# Tuning a nanobody against a MafI family immunity protein

The target is a MafI family immunity protein, possibly just one domain of it, and the binder is a 120-residue nanobody.

Target sequence: MSDFAIVESLFSRLLSALNGVFSVSEIAEVSEFVDVGEYGLALDTAVDIFVEERKVPEEHVIVLVQSLAIALALPTAEYSERLRAAGRE

Starting design: QVQLQESGGGLVQPGGSLRLSCAASGSVSSDNPMGWYRQTPGNQRELVATISGGGRKKYADSLKGRFTISRENAENTVYLQMNSLKPEDTAIYYCKYSDYGGLGGIYSYWGQGTQVTVSS

Residues are numbered sequentially along each chain, not by an antibody scheme. Every structure and binding effect here is a model's educated guess rather than a measurement.

The nanobody sits against an acidic, mostly helical face of the target. In CDR1, its Asp31 makes a backbone hydrogen bond to target Ser25, and Pro33 rests on Ala28. In CDR2, Ser52 leans on target Glu29, Arg56 forms salt bridges with Glu29, Glu52 and Glu53, and Lys58 pairs with Asp48.

The binder's Tyr37, Lys96, Ser98 and Tyr100 converge on target Glu32, while its Leu47, Thr50 and Lys58 cover target Phe33. Each step mutates the current lead, meaning the best design so far, and is judged against it.

## Step 1: D31K and S52L

Are D31K and S52L together a help, a hindrance or neither?

Result: A major predicted hindrance.

Binder Asp31 holds target Ser25 through its backbone, and Ser52 lies against Glu29. With lysine and leucine there, the model cannot place the nanobody reliably. Leucine may crowd a charged neighbour, but either mutation could be responsible.

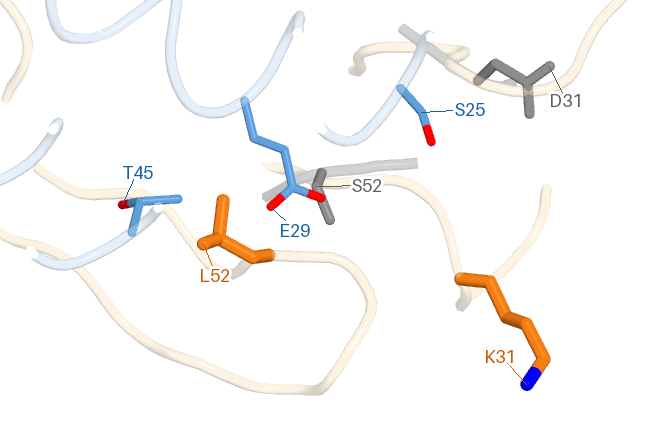
D31K and S52L near target Ser25, Glu29 and Thr45, with old side chains in gray, new ones in orange and target residues in blue. Only one of the repeated predictions is pictured each time, with dashes for its possible hydrogen bonds; only those that persist from model to model count as bonds in the text.

## Step 2: G101S and I106L

Does the G101S, I106L variant bind more tightly or more loosely than the current lead?

Result: More tightly, the model predicts, and both mutations are kept.

In CDR3, position 101 makes no lasting target contact as glycine or serine. Ile106 only grazes target Ser31, whereas Leu106 settles against Asp35. Binder Tyr100 picks up target Ile27 but gives up Ser31 and its hydrogen bonds to Glu32. Leucine's branching may fit this surface better, though the mutations are not tested separately.

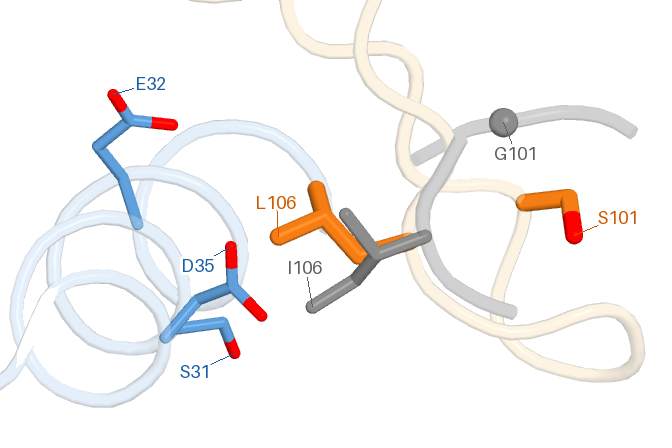
I106L and G101S, shown with target Ser31, Glu32 and Asp35.

## Step 3: D31N

What is the binding consequence of D31N?

Result: Reduced predicted binding, so the current lead stays.

Asparagine keeps aspartate's shape but drops its charge. The backbone hydrogen bond to target Ser25 disappears, and Asn31 merely brushes Phe4. As the nanobody shifts, its Lys96 loses its packing against Glu32 and its salt bridge to Asp35. Perhaps aspartate helps set the shape of CDR1.

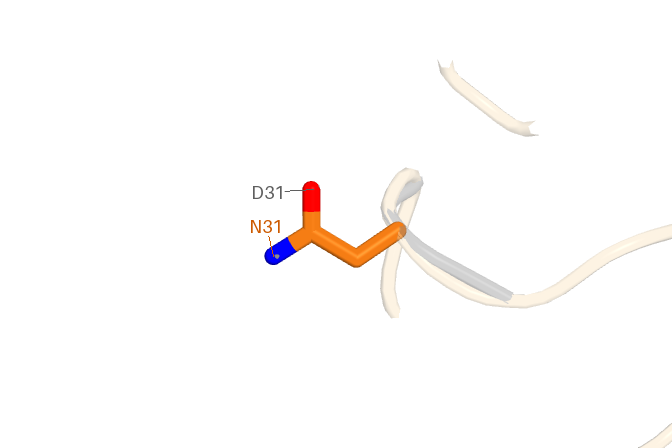
D31N, with no target residue near enough to draw.

## Step 4: Y100H and S108D

If we introduce Y100H and S108D, should we expect the binder to improve?

Result: No, expect a decline.

Binder Tyr100 lies against target Ile27 and Ala28. Histidine keeps Ala28 and hydrogen-bonds to Ser25 and Glu32. Meanwhile, Ser108, which skims target Asp35, becomes an aspartate close to Glu32. Binder Pro33 lets go of Ala28, and Tyr37 loses Glu32 and Val36. Repulsion between the acids is a plausible cause, though histidine may contribute.

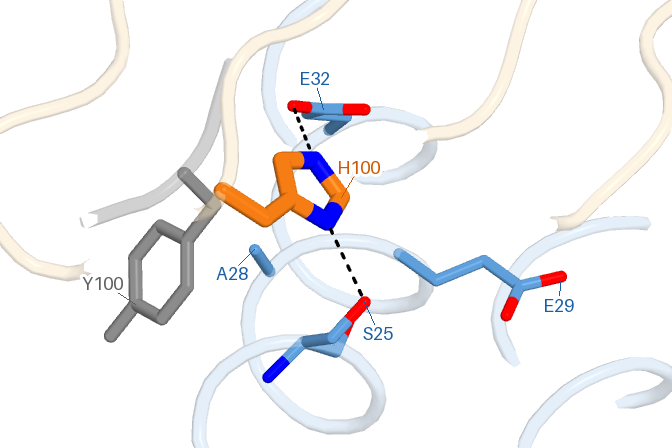
Y100H beside target Ser25, Ala28, Glu29 and Glu32.

## Step 5: D31R and S98T

How does predicted affinity change with D31R and S98T?

Result: Predicted affinity falls sharply.

In the current lead, Asp31 bonds to target Ser25 and Ser98 to Glu32. The variant has no dependable docked arrangement. Threonine preserves serine's hydroxyl, while arginine reverses a charge. Position 31 is the stronger suspect, since every variant replacing its aspartate has fared worse.

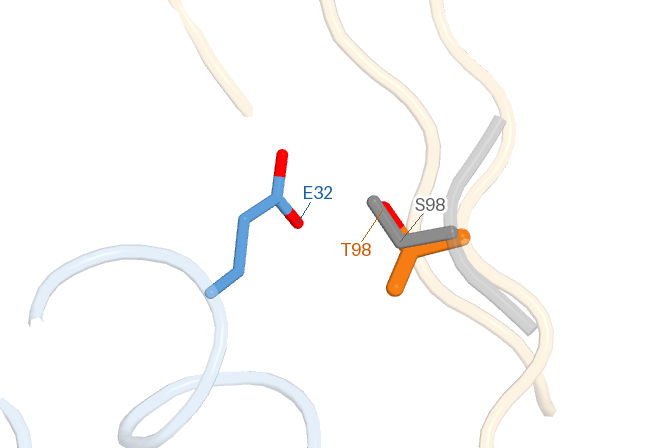
S98T next to target Glu32.

## Step 6: R56Y and L106V

What is the verdict on R56Y with L106V?

Result: A serious hindrance in the prediction.

The nanobody docks differently. Arg56's salt bridges to target Glu29, Glu52 and Glu53 vanish, and Tyr56 lands on Asp35 and Val36. Position 106, now a shorter valine, moves from target Asp35 to Leu74. Removing a positive charge from that acidic cluster probably releases an anchor, although valine's share is unknown.

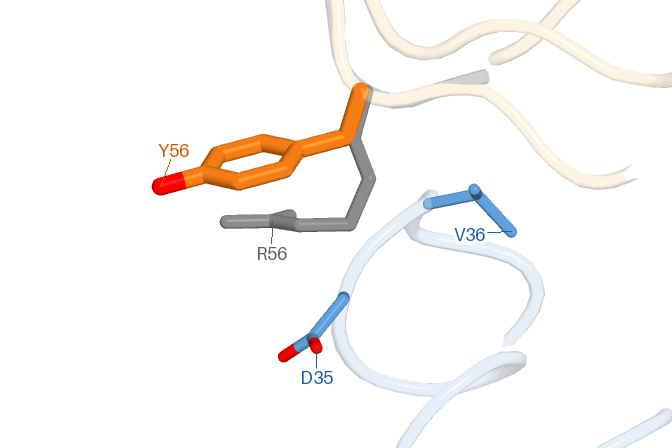
R56Y with target Asp35 and Val36.

## Step 7: Y107L

Does Y107L tighten or loosen binding?

Result: Binding is predicted to tighten, and Y107L joins the current lead.

Neither tyrosine nor leucine at this CDR3 position keeps contact with the target. Elsewhere, binder Gly53 gains a backbone hydrogen bond to target Ser25, and Tyr100 trades Ile27 for packing and a hydrogen bond at Ser31. The benefit seems indirect, perhaps arising from how CDR3 settles.

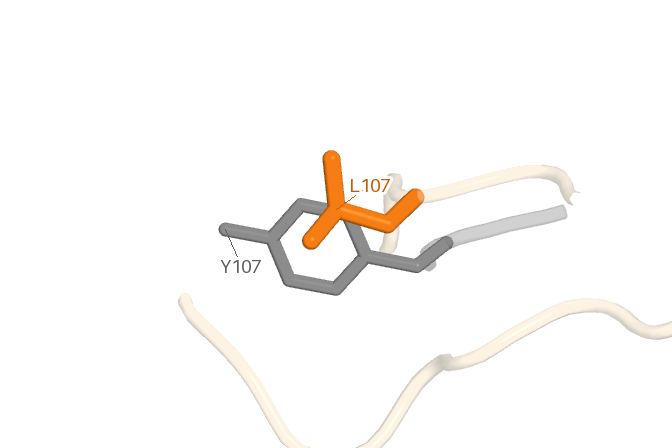
Y107L, with no target residue within drawing range.

## Step 8: R56K

What does R56K mean for binding?

Result: Greatly reduced binding, as modelled.

Lysine keeps the positive charge, yet the model no longer finds a convincing complex. Arginine's broad guanidinium group can share hydrogen bonds among target Glu29, Glu52 and Glu53, which lysine's compact tip may be unable to span. Charge alone appears insufficient here.

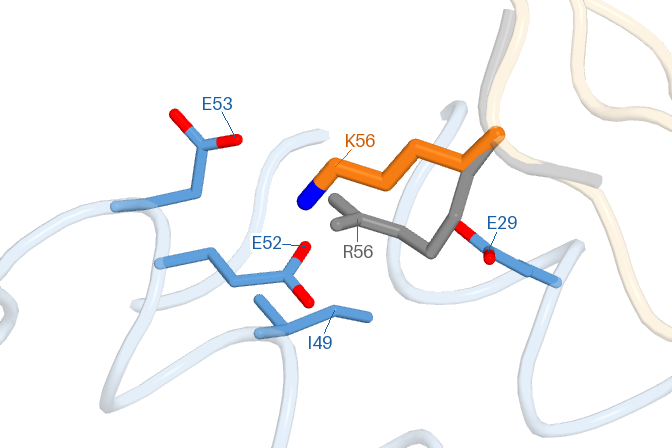
R56K overlaid on the earlier design's pose, among target Glu29, Ile49, Glu52 and Glu53.

## Step 9: S98N

Should we expect S98N to improve the binder?

Result: No, a decline is expected.

Asn98 hydrogen-bonds to target Glu32 just as serine does. The losses come elsewhere: binder Pro33 leaves Ala28, Ser52 leaves Glu29, and Gly53 releases Ser25. The longer side chain may keep its own bond at the price of nudging CDR1 and CDR2 away.

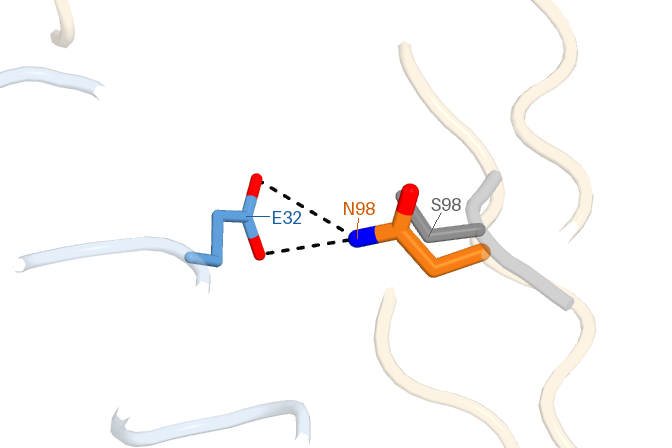
S98N facing target Glu32.

## Step 10: P33W

Which way does P33W move predicted affinity?

Result: Predicted affinity drops steeply.

Binder Pro33 nestles against target Ala28 and Glu32. Tryptophan keeps both, reaches Glu29 and hydrogen-bonds to Glu32. However, the nanobody shifts: its Tyr100 reaches Val24, but Tyr37 loses Glu32 and Val36, and Ser52 loses Glu29. The big ring probably acts as a wedge, gaining contacts at its neighbours' expense.

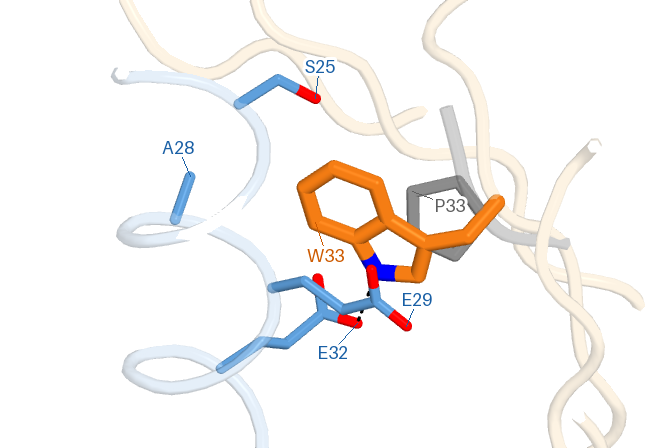
P33W against target Ser25, Ala28, Glu29 and Glu32.

## Step 11: P33Y

Does P33Y help, hinder or do neither?

Result: It is predicted to hinder badly.

Tyr33 touches target Glu29 and Glu32 but abandons Ala28, and the binder moves again. Its Asp31, Tyr100 and Leu106 pick up contacts, while Ser52 and Arg56 lose their packing against Glu29 and Gly53 parts from Ser25. Both aromatic replacements suggest that this spot needs proline's compactness, its rigidity or both.

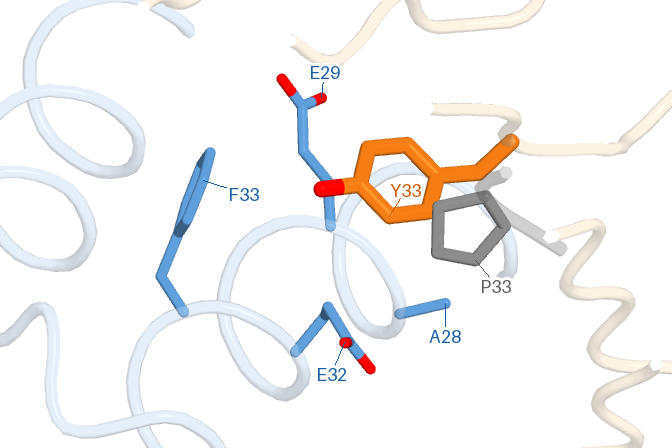
P33Y alongside target Ala28, Glu29, Glu32 and Phe33.

## Step 12: Y100F

Is binding tighter or looser with Y100F?

Result: Neither; it is predicted to bind about as well, and the current lead keeps tyrosine.

Removing the hydroxyl from binder Tyr100 costs its hydrogen bonds to target Ser31 and Glu32, along with its packing on Glu32. Phenylalanine still covers Ala28 and Ser31. The ring apparently does the useful work, perhaps because water can replace those hydrogen bonds.

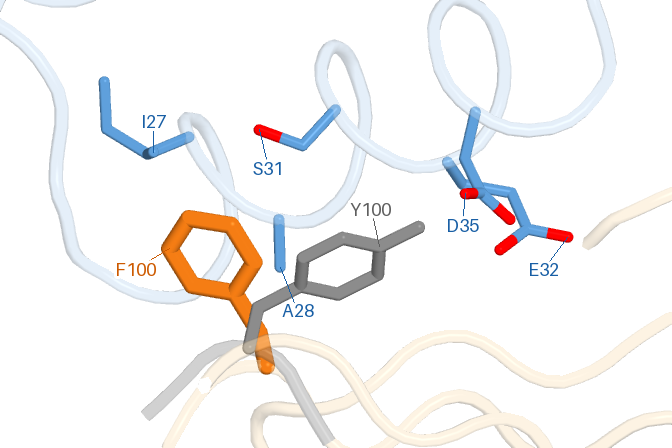
Y100F near target Ile27, Ala28, Ser31, Glu32 and Asp35.

## Step 13: G54K

What follows for binding from G54K?

Result: Strongly enhanced predicted binding, making this the current lead.

Gly54 in CDR2 offers only a backbone hydrogen bond to target Ser25. Lysine instead lies against Glu53 and forms a salt bridge with it. Binder Pro33 gains Glu29, Tyr100 regains Ile27, and Leu106 adds Ser31.

There are costs: Gly53's bond to Ser25, Arg56's packing on Glu29 and Lys96's salt bridge to Asp35. Placing another positive charge at the target's acidic cluster likely outweighs them.

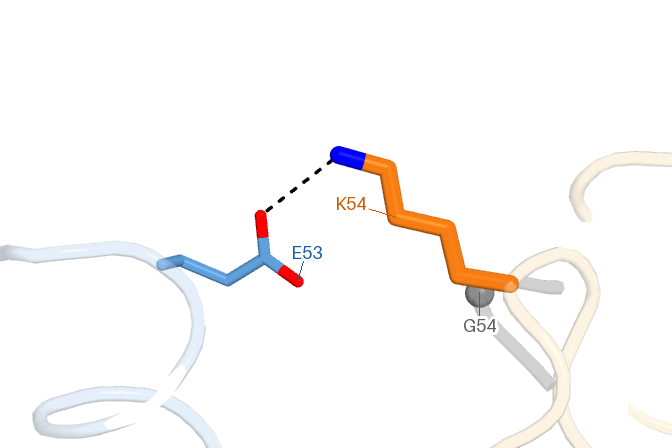
G54K beside target Glu53.

## Step 14: L106F

Would L106F be expected to improve the binder?

Result: No, expect a large decline.

Binder Leu106 now fits along target Ser31, Glu32 and Asp35, whereas phenylalanine retains only Glu32. A flat, rigid ring seems unable to follow the helix surface as leucine does, so the larger side chain covers less of it.

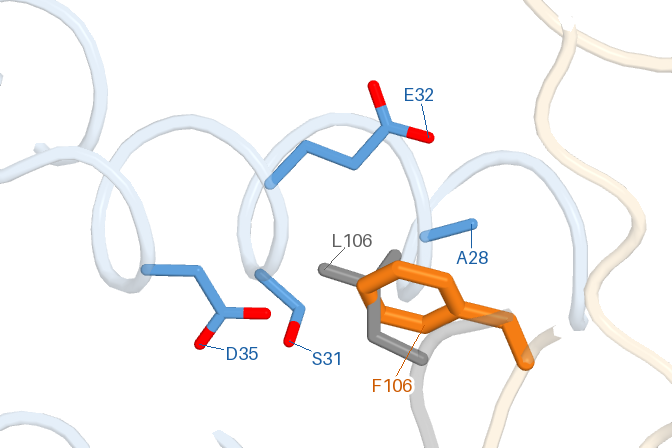
L106F with target Ala28, Ser31, Glu32 and Asp35.

## Step 15: S98T

What happens to predicted affinity with S98T alone?

Result: Predicted affinity holds steady, and the current lead keeps serine.

Threonine preserves the hydrogen bond to target Glu32 and also presses against it. Binder Arg56 reaches Ile49 and Tyr100 reaches Val24, without a net benefit. This tolerance points toward D31R as the trouble in step 5, although the surrounding design has since changed.

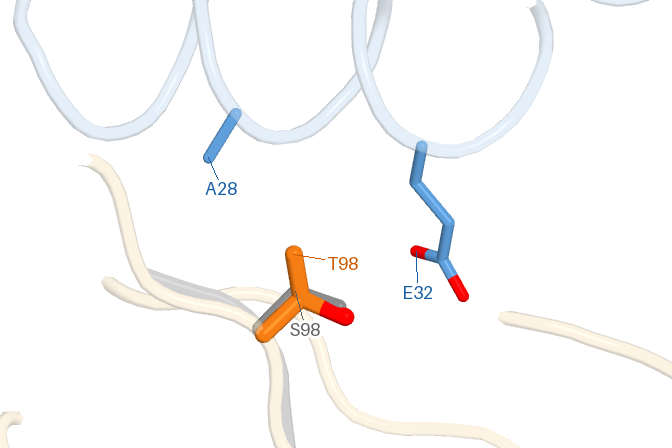
S98T near target Ala28 and Glu32.

## Step 16: T50P and Y100F

Are T50P and Y100F a help, a hindrance or neither?

Result: A major hindrance, according to the model.

Binder Thr50 rests on target Phe33, and Tyr100 on Ile27 and Ala28, but the double mutant cannot be placed with confidence. Because Y100F alone is neutral in an earlier lead, suspicion falls on proline, which lacks a backbone NH and could distort the strand entering CDR2.

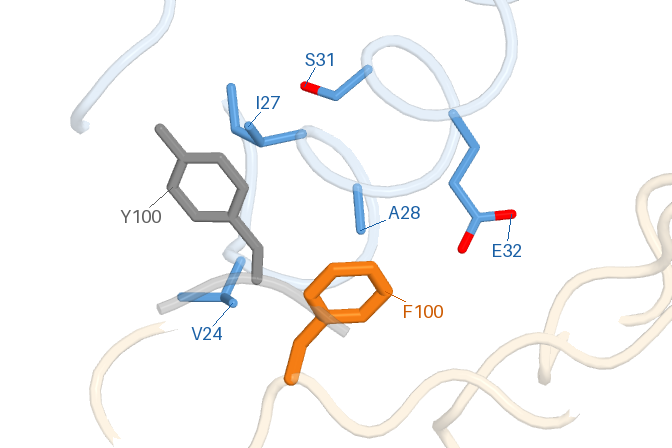
Y100F amid target Val24, Ile27, Ala28, Ser31 and Glu32.

## The final design

The best design is the one from step 13, carrying G54K, G101S, I106L and Y107L. Its interface is modelled confidently, and it is predicted to bind far better than the start.

Final sequence: QVQLQESGGGLVQPGGSLRLSCAASGSVSSDNPMGWYRQTPGNQRELVATISGKGRKKYADSLKGRFTISRENAENTVYLQMNSLKPEDTAIYYCKYSDYSGLGGLLSYWGQGTQVTVSS

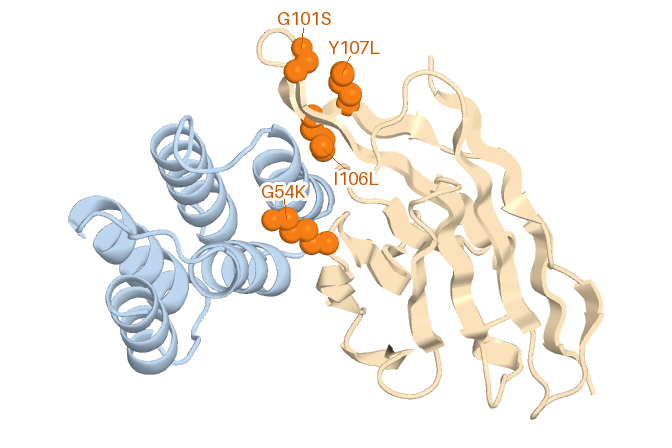
The final complex, with the target in pale blue, the binder in pale orange and side chains that differ from the start as orange spheres.

## What this target wants

The predictions favor positive charges placed precisely against the target's acids: binder Arg56 at Glu29, Glu52 and Glu53, Lys54 at Glu53, Lys58 at Asp48, and Lys96 at Glu32. Position 56 appears to need arginine specifically. Target Glu32 also takes hydrogen bonds from binder Tyr37 and a small hydroxyl side chain at 98, either serine or threonine.

Around these, they favor close fit: compact proline at binder position 33, an aromatic ring at 100 over target Ala28, and leucine at 106 along the helix. Binder Leu47 and Thr50 cover target Phe33, and leucine at 107 seems to help indirectly.

They disfavor aromatic rings at binder positions 33 and 106, asparagine at 98 and replacing Asp31, even though it has no steady target contact in the final model. On weaker evidence from paired mutations, they also argue against leucine at 52, proline at 50 and an added acid near target Glu32.